The starting design is a helical minibinder of 91 residues, set against a surface of ferredoxin, a small iron–sulfur electron carrier, that is formed by loops and short helices. Both the structures and the binding outcomes described here come from computation, not measurement.

Target sequence: MAYKILHDRNACIGCGACVAACDKFWSLKNGKSSLKGAKKVGINFELEVEDLGCNKDAAEVCPVNCIHIIDMKTGKKII

Starting binder: GENKRERDVRKAKKLFSRFRRGITEEELLEIVSSADEDAFRAASDVPVSPRGLARFFLFMLKLPPKTREKIIEEMSDAGLRILIILLEALQ

Here is the predicted structure of the unmutated complex.
């Protein structure tokens, strides 16, 4: 099962919450969060994974809701 | 002397270290929702999610103190300002 993680970095305020929740996938760079291994697609940085790991936690703690997750099998937006 | 960012980091660490009560996500949500929205917006330039802020604070509260202090030292100026606004509202 595959998921797509989307990060609207322009909206990110760099609070570090997602890094604290999920330092396996997230780091702080230049005052904003950075999703490790992501590629820029339009306005988002995107990463496809088989397992979400801590990424749902990272999305849930974002105070500006700049992290989104799509279930690629169904096309459903999880967050 | 100490610049504004350094003072804010020290302030955030101090306010967090003094926070000793339990609090639920719903209690935090009420406090965040009643707080000065204009102050949060001025700090971030983007809309702030009250539930996201509540979850952020709870997550920070669960961290070991050293880990929390490192995150405070590394967060952006905008993140730091939002955290301080919230910590002051909780005092």
């Amino acid at each position: 099962m595959a998921y797509k993680i989307l990060h609207d970095r322009n909206a990110c305020i760099g609070c570090g919450a997602c890094v604290a929740a999920c330092d396996k996938f997230w780091s702080l760079k230049n005052g904003k969060s950075s999703l490790k291994g992501a590629k820029k697609v339009g306005i988002n940085f995107e990463l496809e994974v088989e397992d979400l790991g801590c990424n749902k936690d990272a999305a849930e703690v974002c105070p500006v809701n700049c992290i989104h997750i799509i279930d690629m099998k169904t096309g459903k937006k999880i967050i | 002397g100490e610049n504004k960012r350094e003072r804010d980091v020290r302030k955030a660490k101090k306010l967090f270290s003094r926070f000793r009560r339990g609090i639920t996500e719903e209690e935090l949500l009420e406090i965040v929702s009643s707080a000065d929205e204009d102050a949060f917006r001025a700090a971030s330039d983007v809309p702030v999610s009250p539930r996201g802020l509540a979850r952020f604070f709870l997550f920070m509260l669960k961290l070991p103190p050293k880990t929390r202090e490192k995150i405070i030292e590394e967060m952006s100026d905008a993140g730091l300002r939002i955290l301080i606004i919230l910590l002051e509202a909780l005092q």

The binder's fourth helix lays Leu53 against target Pro63, Arg55 against Glu60 and Val61, Phe56 against Cys15 and Ala17, and Phe59 against Ala20 and Ala21. In the preceding loop, binder Val46 meets target Val64, and Ser49 shares a backbone hydrogen bond with Pro63. Further along, binder Ile71 rests on target Ala20 and Met75 on Cys15, while Ser76 hydrogen-bonds to the backbone of Ile13 and Gly14. Each step alters the running best, initially this design.

Val46→Trp in the binder, compared with the running best, produces far looser predicted binding. Valine sits against target Val64, whereas the tryptophan variant cannot be placed reliably. A rigid indole may be too bulky for this loop position, and the substitution is dropped.

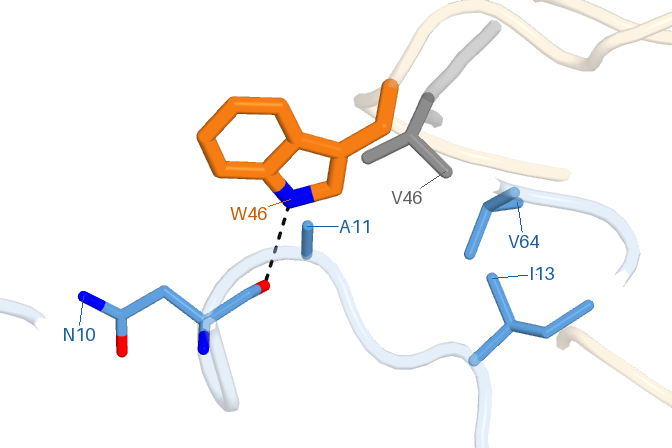
Val46→Trp near target Asn10, Ala11, Ile13 and Val64, with the old side chain gray, the new one orange and target residues blue. These views use one predicted model apiece and draw its polar contacts as dashes; only those that persist from model to model count as bonds in the text.

Lys11→Arg leaves predicted affinity about unchanged. Neither side chain, on the binder's first helix, makes lasting contact with the target, and the charge is conserved. Binder Phe59 picks up target Val61 without evident benefit, so Lys11 stays.

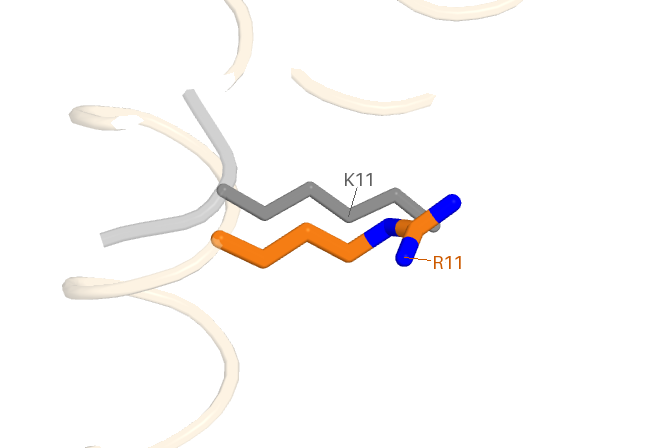
Lys11→Arg, with no target residue close enough to be drawn.

When Val46→Arg is introduced, the modelled complex is tighter. Arginine keeps the contact with target Val64, adds Ala11 and Ile13, and hydrogen-bonds to the Ala11 backbone; binder Phe59 again reaches Val61. A slender, flexible chain with a polar tip can probably thread where an indole cannot. This becomes the running best.

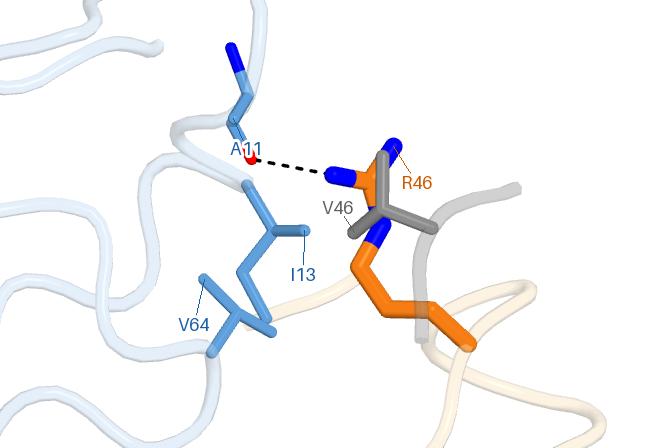
Val46→Arg with target Ala11, Ile13 and Val64.

With Ile71→Val and Glu73→Asp together, binding is expected to improve. On the fifth helix, isoleucine lies against target Gly16, Val19 and Ala20, while valine only grazes Cys15, Gly16 and Ala20. Position 73 has no stable contact either way. The contacts do not explain the gain, and both substitutions are carried forward.

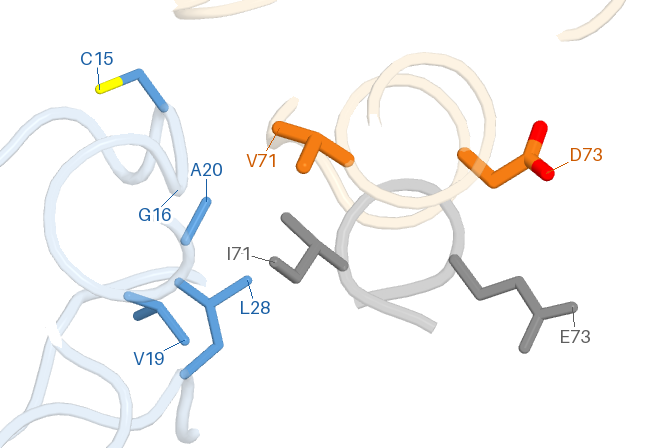
Ile71→Val and Glu73→Asp with target Cys15, Gly16, Val19, Ala20 and Leu28.

Leu53→Tyr with Phe56→Leu gives far looser predicted binding. Binder Leu53 leans on target Pro63 and Phe56 spans Cys15, Ala17 and Pro63, but the variant has no dependable placement. Added bulk at 53 or the lost ring at 56 could be responsible. Neither is kept.

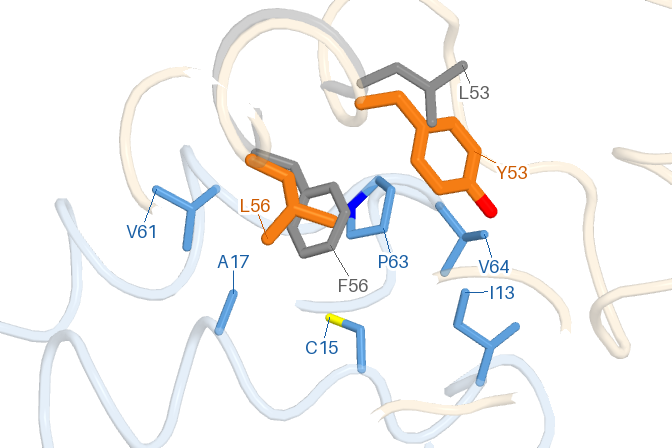
Leu53→Tyr and Phe56→Leu, laid onto the earlier design's pose, with target Cys15, Ala17, Val61 and Pro63.

Pro47→Val with Ser76→Ala lowers predicted affinity sharply. Binder position 47 loses its faint touch on target Val64. Ala76 keeps the backbone bond to Gly14 and meets Gly31, but has no hydroxyl to bond to the Ile13 and Gly14 backbone. Binder Ser49 and Leu53 also let go of Pro63. Either loop substitution could contribute, and the pair is dropped.

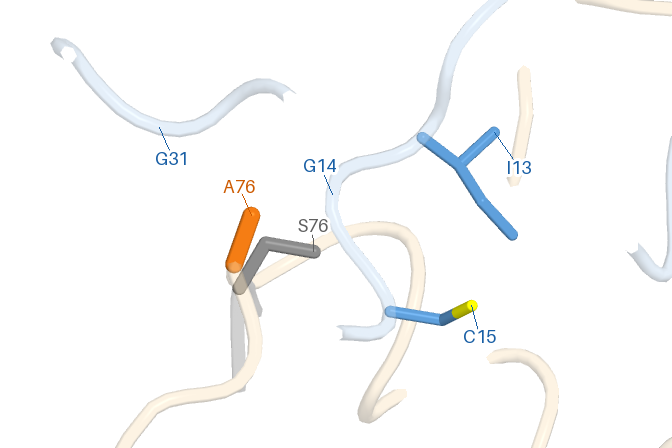
Ser76→Ala with target Ile13, Gly14, Cys15 and Gly31.

When Val48→Glu, Gly52→Ala, Leu53→Phe and Phe59→Ile are introduced, the modelled complex is much weaker. Binder residues 48, 52 and 53 lie around target Pro63, and Phe59 covers Ala17, Ala20, Ala21 and Val61. With both patches altered and no trustworthy structure, the cause cannot be assigned. The running best stands.

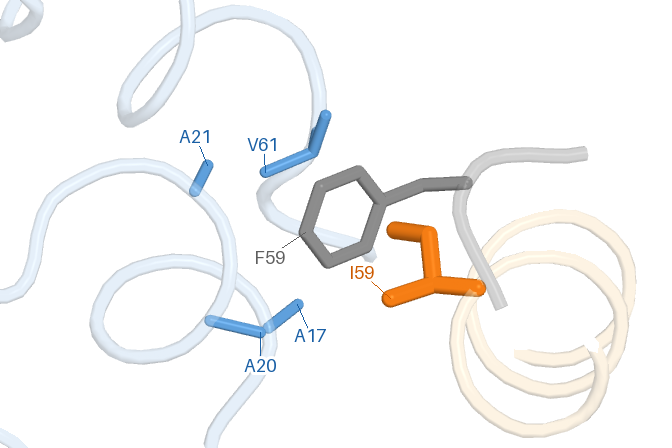
Phe59→Ile with target Ala17, Ala20, Ala21 and Val61.

If Leu53→Phe and Phe56→Met go in together, binding is expected to weaken greatly. Both binder positions normally touch target Pro63, and the variant finds no settled pose. A ring at 53 apparently cannot make up for removing the one at 56, and may itself crowd the site. Both are discarded.

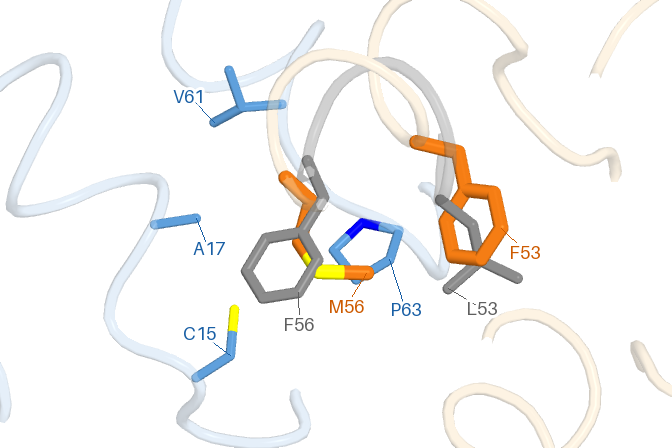
Leu53→Phe and Phe56→Met with target Cys15, Ala17, Val61 and Pro63.

Ser76→Gln produces far looser predicted binding. Glutamine lies against target Ile13, Gly14 and Gly31 and keeps the main-chain bond to Gly14, and binder Ala78 gains contact with Ile13. However, the serine's side-chain bonds to the Ile13 and Gly14 backbone disappear, as they do with alanine. This single substitution suggests that the short hydroxyl matters more than extra packing, so Ser76 stays.

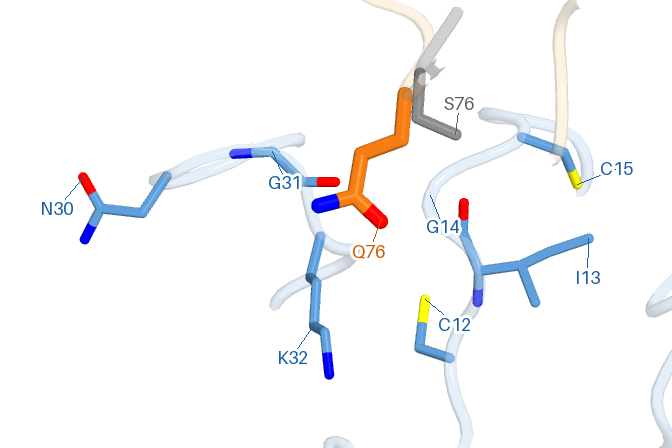
Ser76→Gln with target Ile13, Gly14, Cys15 and Gly31.

Gly52→Ser raises predicted affinity. The glycine, on the fourth helix, only skims target Val61, Cys62 and Pro63, whereas serine nestles against Pro63 and hydrogen-bonds to Asn65. Binder Ser49 gives up its bonds to those same residues, and Leu53 leaves Pro63. A small polar side chain anchored on the helix seems to hold this target loop better, and it joins the running best.

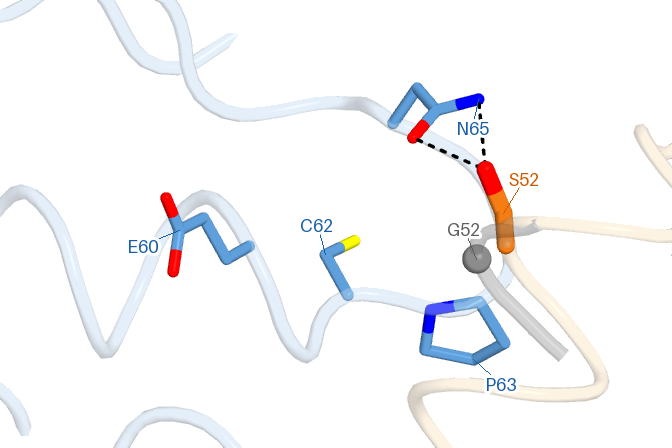
Gly52→Ser with target Glu60, Cys62, Pro63 and Asn65.

When Arg55→Asn and Val71→Tyr are introduced, the modelled complex is much weaker. Binder Arg55 lightly touches target Glu60, and Val71 sits just off Cys15, Gly16 and Ala20. The variant cannot be positioned with confidence; lost charge complementarity and crowding by the tyrosine are both plausible causes. Neither substitution is retained.

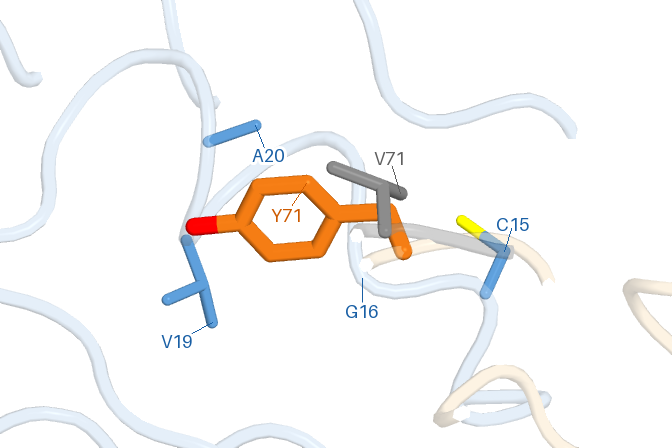
Val71→Tyr with target Cys15, Gly16, Val19 and Ala20.

With Arg46→Asp, Phe56→Leu, Val71→Leu and Ser76→Arg, binding is expected to weaken drastically. The set reverses the charge beside target Ala11 and Val64, removes the ring over Cys15, reshapes the side chain near Ala20 and takes the hydroxyl away from Ile13 and Gly14. No credible pose remains to separate these effects, and the set is dropped.

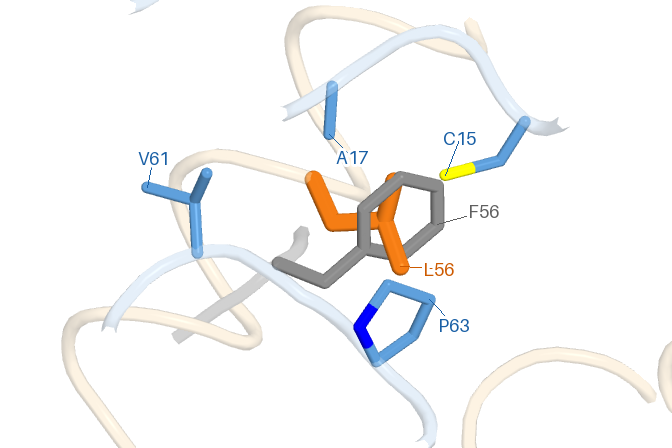
Phe56→Leu with target Cys15, Ala17, Val61 and Pro63.

Asp45→Gly, Ser49→Glu, Glu74→Asn and Ile82→Val together produce tighter predicted binding. Binder position 45 stays off the target, while 49 and 74 still just brush Asn65 and Leu28, respectively. On the sixth helix, Val82 settles against target Ile13, which the isoleucine hardly reached. That closer nonpolar fit may help, although nothing isolates it. All four are carried forward.

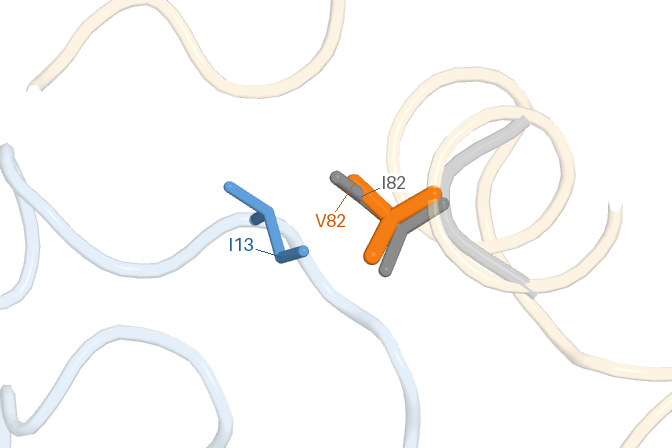
Ile82→Val with target Ile13.

Arg55→Tyr lowers predicted affinity. Both side chains make only glancing contact with target Glu60, so the contacts say little. Presumably a positive charge is useful near this acidic residue even without a close salt bridge. Arg55 is kept.

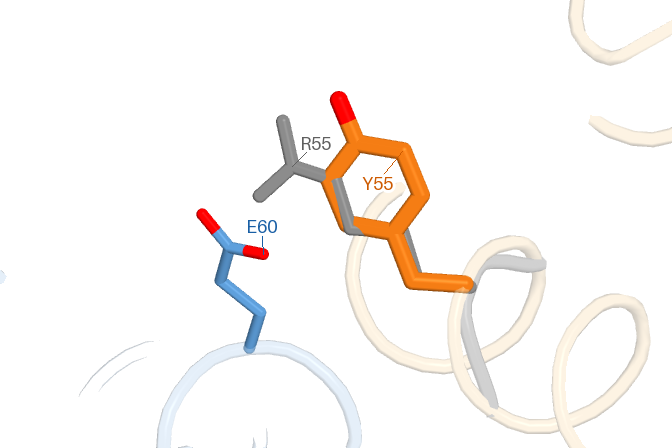
Arg55→Tyr with target Glu60.

When Phe59→Trp and Val71→Glu are introduced, the modelled complex is far weaker. Binder Phe59 fits over target Ala17, Ala20, Ala21 and Val61, with Val71 also near Ala20, but the variant has no reliable pose. The larger ring may not fit, or a carboxylate may be unwelcome beside this nonpolar patch. The running best is unchanged.

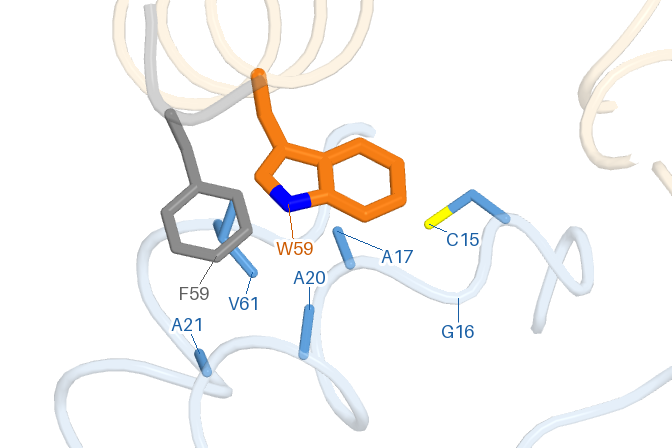
Phe59→Trp with target Ala17, Ala20, Ala21 and Val61.

If Arg46→Val, Phe56→Leu, Phe59→Ser and Gly79→Val are combined, binding is expected to weaken severely. The binder loses the arginine reaching target Ala11 and both rings over Ala17, and gains a branched side chain where glycine lay near Ile13 and Cys15. The placement becomes uncertain, no single cause can be picked out, and none of these is kept.

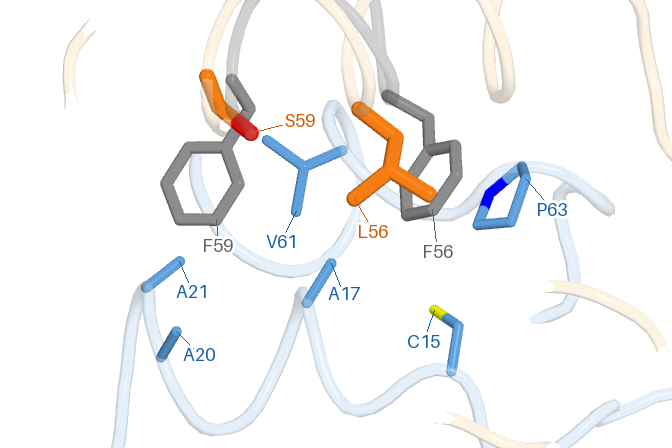
Phe56→Leu and Phe59→Ser, laid onto the earlier design's pose, with target Cys15, Ala17, Ala20, Ala21, Val61 and Pro63.

Glu49→Ser with Phe56→Leu produces far looser predicted binding, with no dependable pose. Binder Glu49 only brushes target Asn65, and serine served there in earlier running bests. Suspicion therefore falls on leucine, which probably cannot cover Cys15, Ala17 and Pro63 as a flat ring does, although it is not tested alone. The pair is dropped.

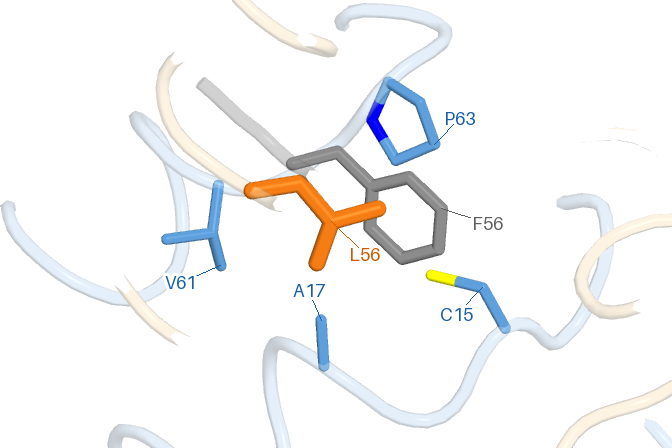
Phe56→Leu with target Cys15, Ala17, Val61 and Pro63.

Ser44→Ala with Ala78→Gln raises predicted affinity. Position 44, on the third helix, stays in light contact with target Ile13 and Val64, while Gln78 lies against Ile13 more fully than alanine did. Binder Gly79 gains a backbone hydrogen bond with Ile13, and Ser76 reaches Gly31. A closer wrap around Ile13 is a likely explanation, with the credit belonging to the pair. This becomes the running best.

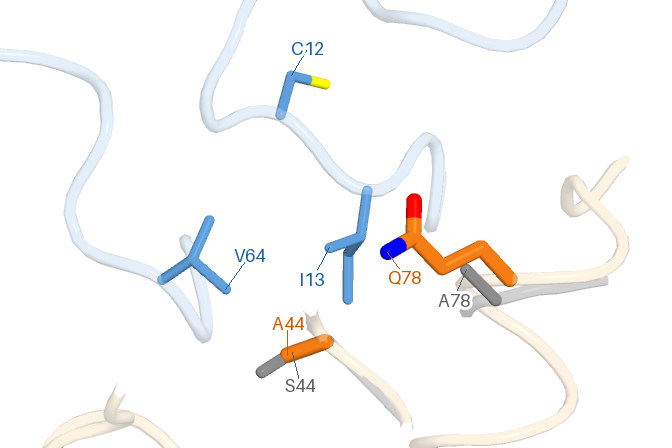
Ser44→Ala and Ala78→Gln with target Cys12, Ile13 and Val64.

When Phe56→Trp is introduced, the modelled complex is essentially no different. Tryptophan keeps target Cys15 and Pro63 but loses Ala17. Set beside the leucine and methionine variants, this suggests that an aromatic face is what counts and that extra size adds nothing. Phe56 stays.

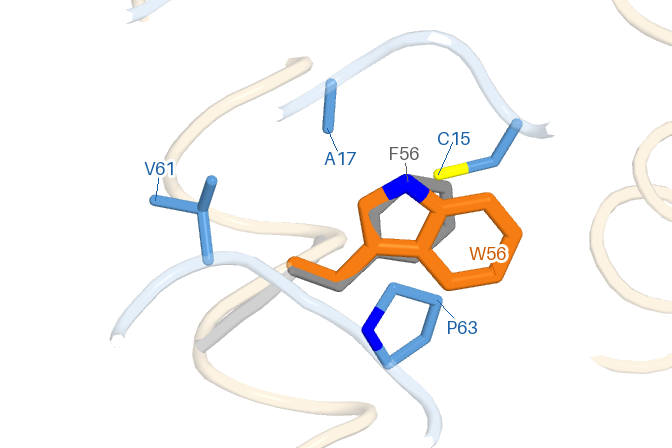
Phe56→Trp with target Cys15, Ala17, Val61 and Pro63.

The best design overall is therefore the one completed by Ser44→Ala and Ala78→Gln, which also carries Gly45, Arg46, Glu49, Ser52, Val71, Asp73, Asn74 and Val82. Its interface is modelled with confidence, and it is predicted to bind far more tightly than the start.

Final binder: GENKRERDVRKAKKLFSRFRRGITEEELLEIVSSADEDAFRAAAGRPVEPRSLARFFLFMLKLPPKTREKVIDNMSDQGLRVLIILLEALQ

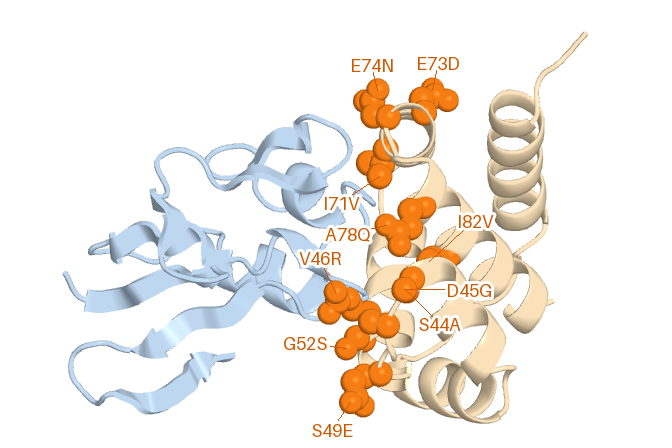
The whole final complex, with the target pale blue, the binder pale orange and the side chains that differ from the start as orange spheres.

For this target, the predictions favor a nonpolar core flanked by small hydrogen-bonding side chains. The core is an aromatic ring at binder position 56, over target Cys15, Ala17 and Pro63, together with Phe59 over Ala17, Ala20, Ala21 and Val61, and Met75 against Cys15. On one side, Ser76 bonds to the Ile13 and Gly14 backbone; on the other, Ser52 meets Pro63 and bonds to Asn65. Binder Gln78, Gly79 and Val82 enclose target Ile13. Arginine is favored at 55, near target Glu60, and at 46, where it still contacts Ala11 although its early hydrogen bond does not persist.

The clearest things to avoid are tryptophan at 46, tyrosine at 55 and glutamine in place of Ser76. The predictions also disfavor a nonaromatic residue at 56, a ring at 53, replacing Phe59, and a bulky or acidic residue at 71, although that evidence comes only from combined substitutions.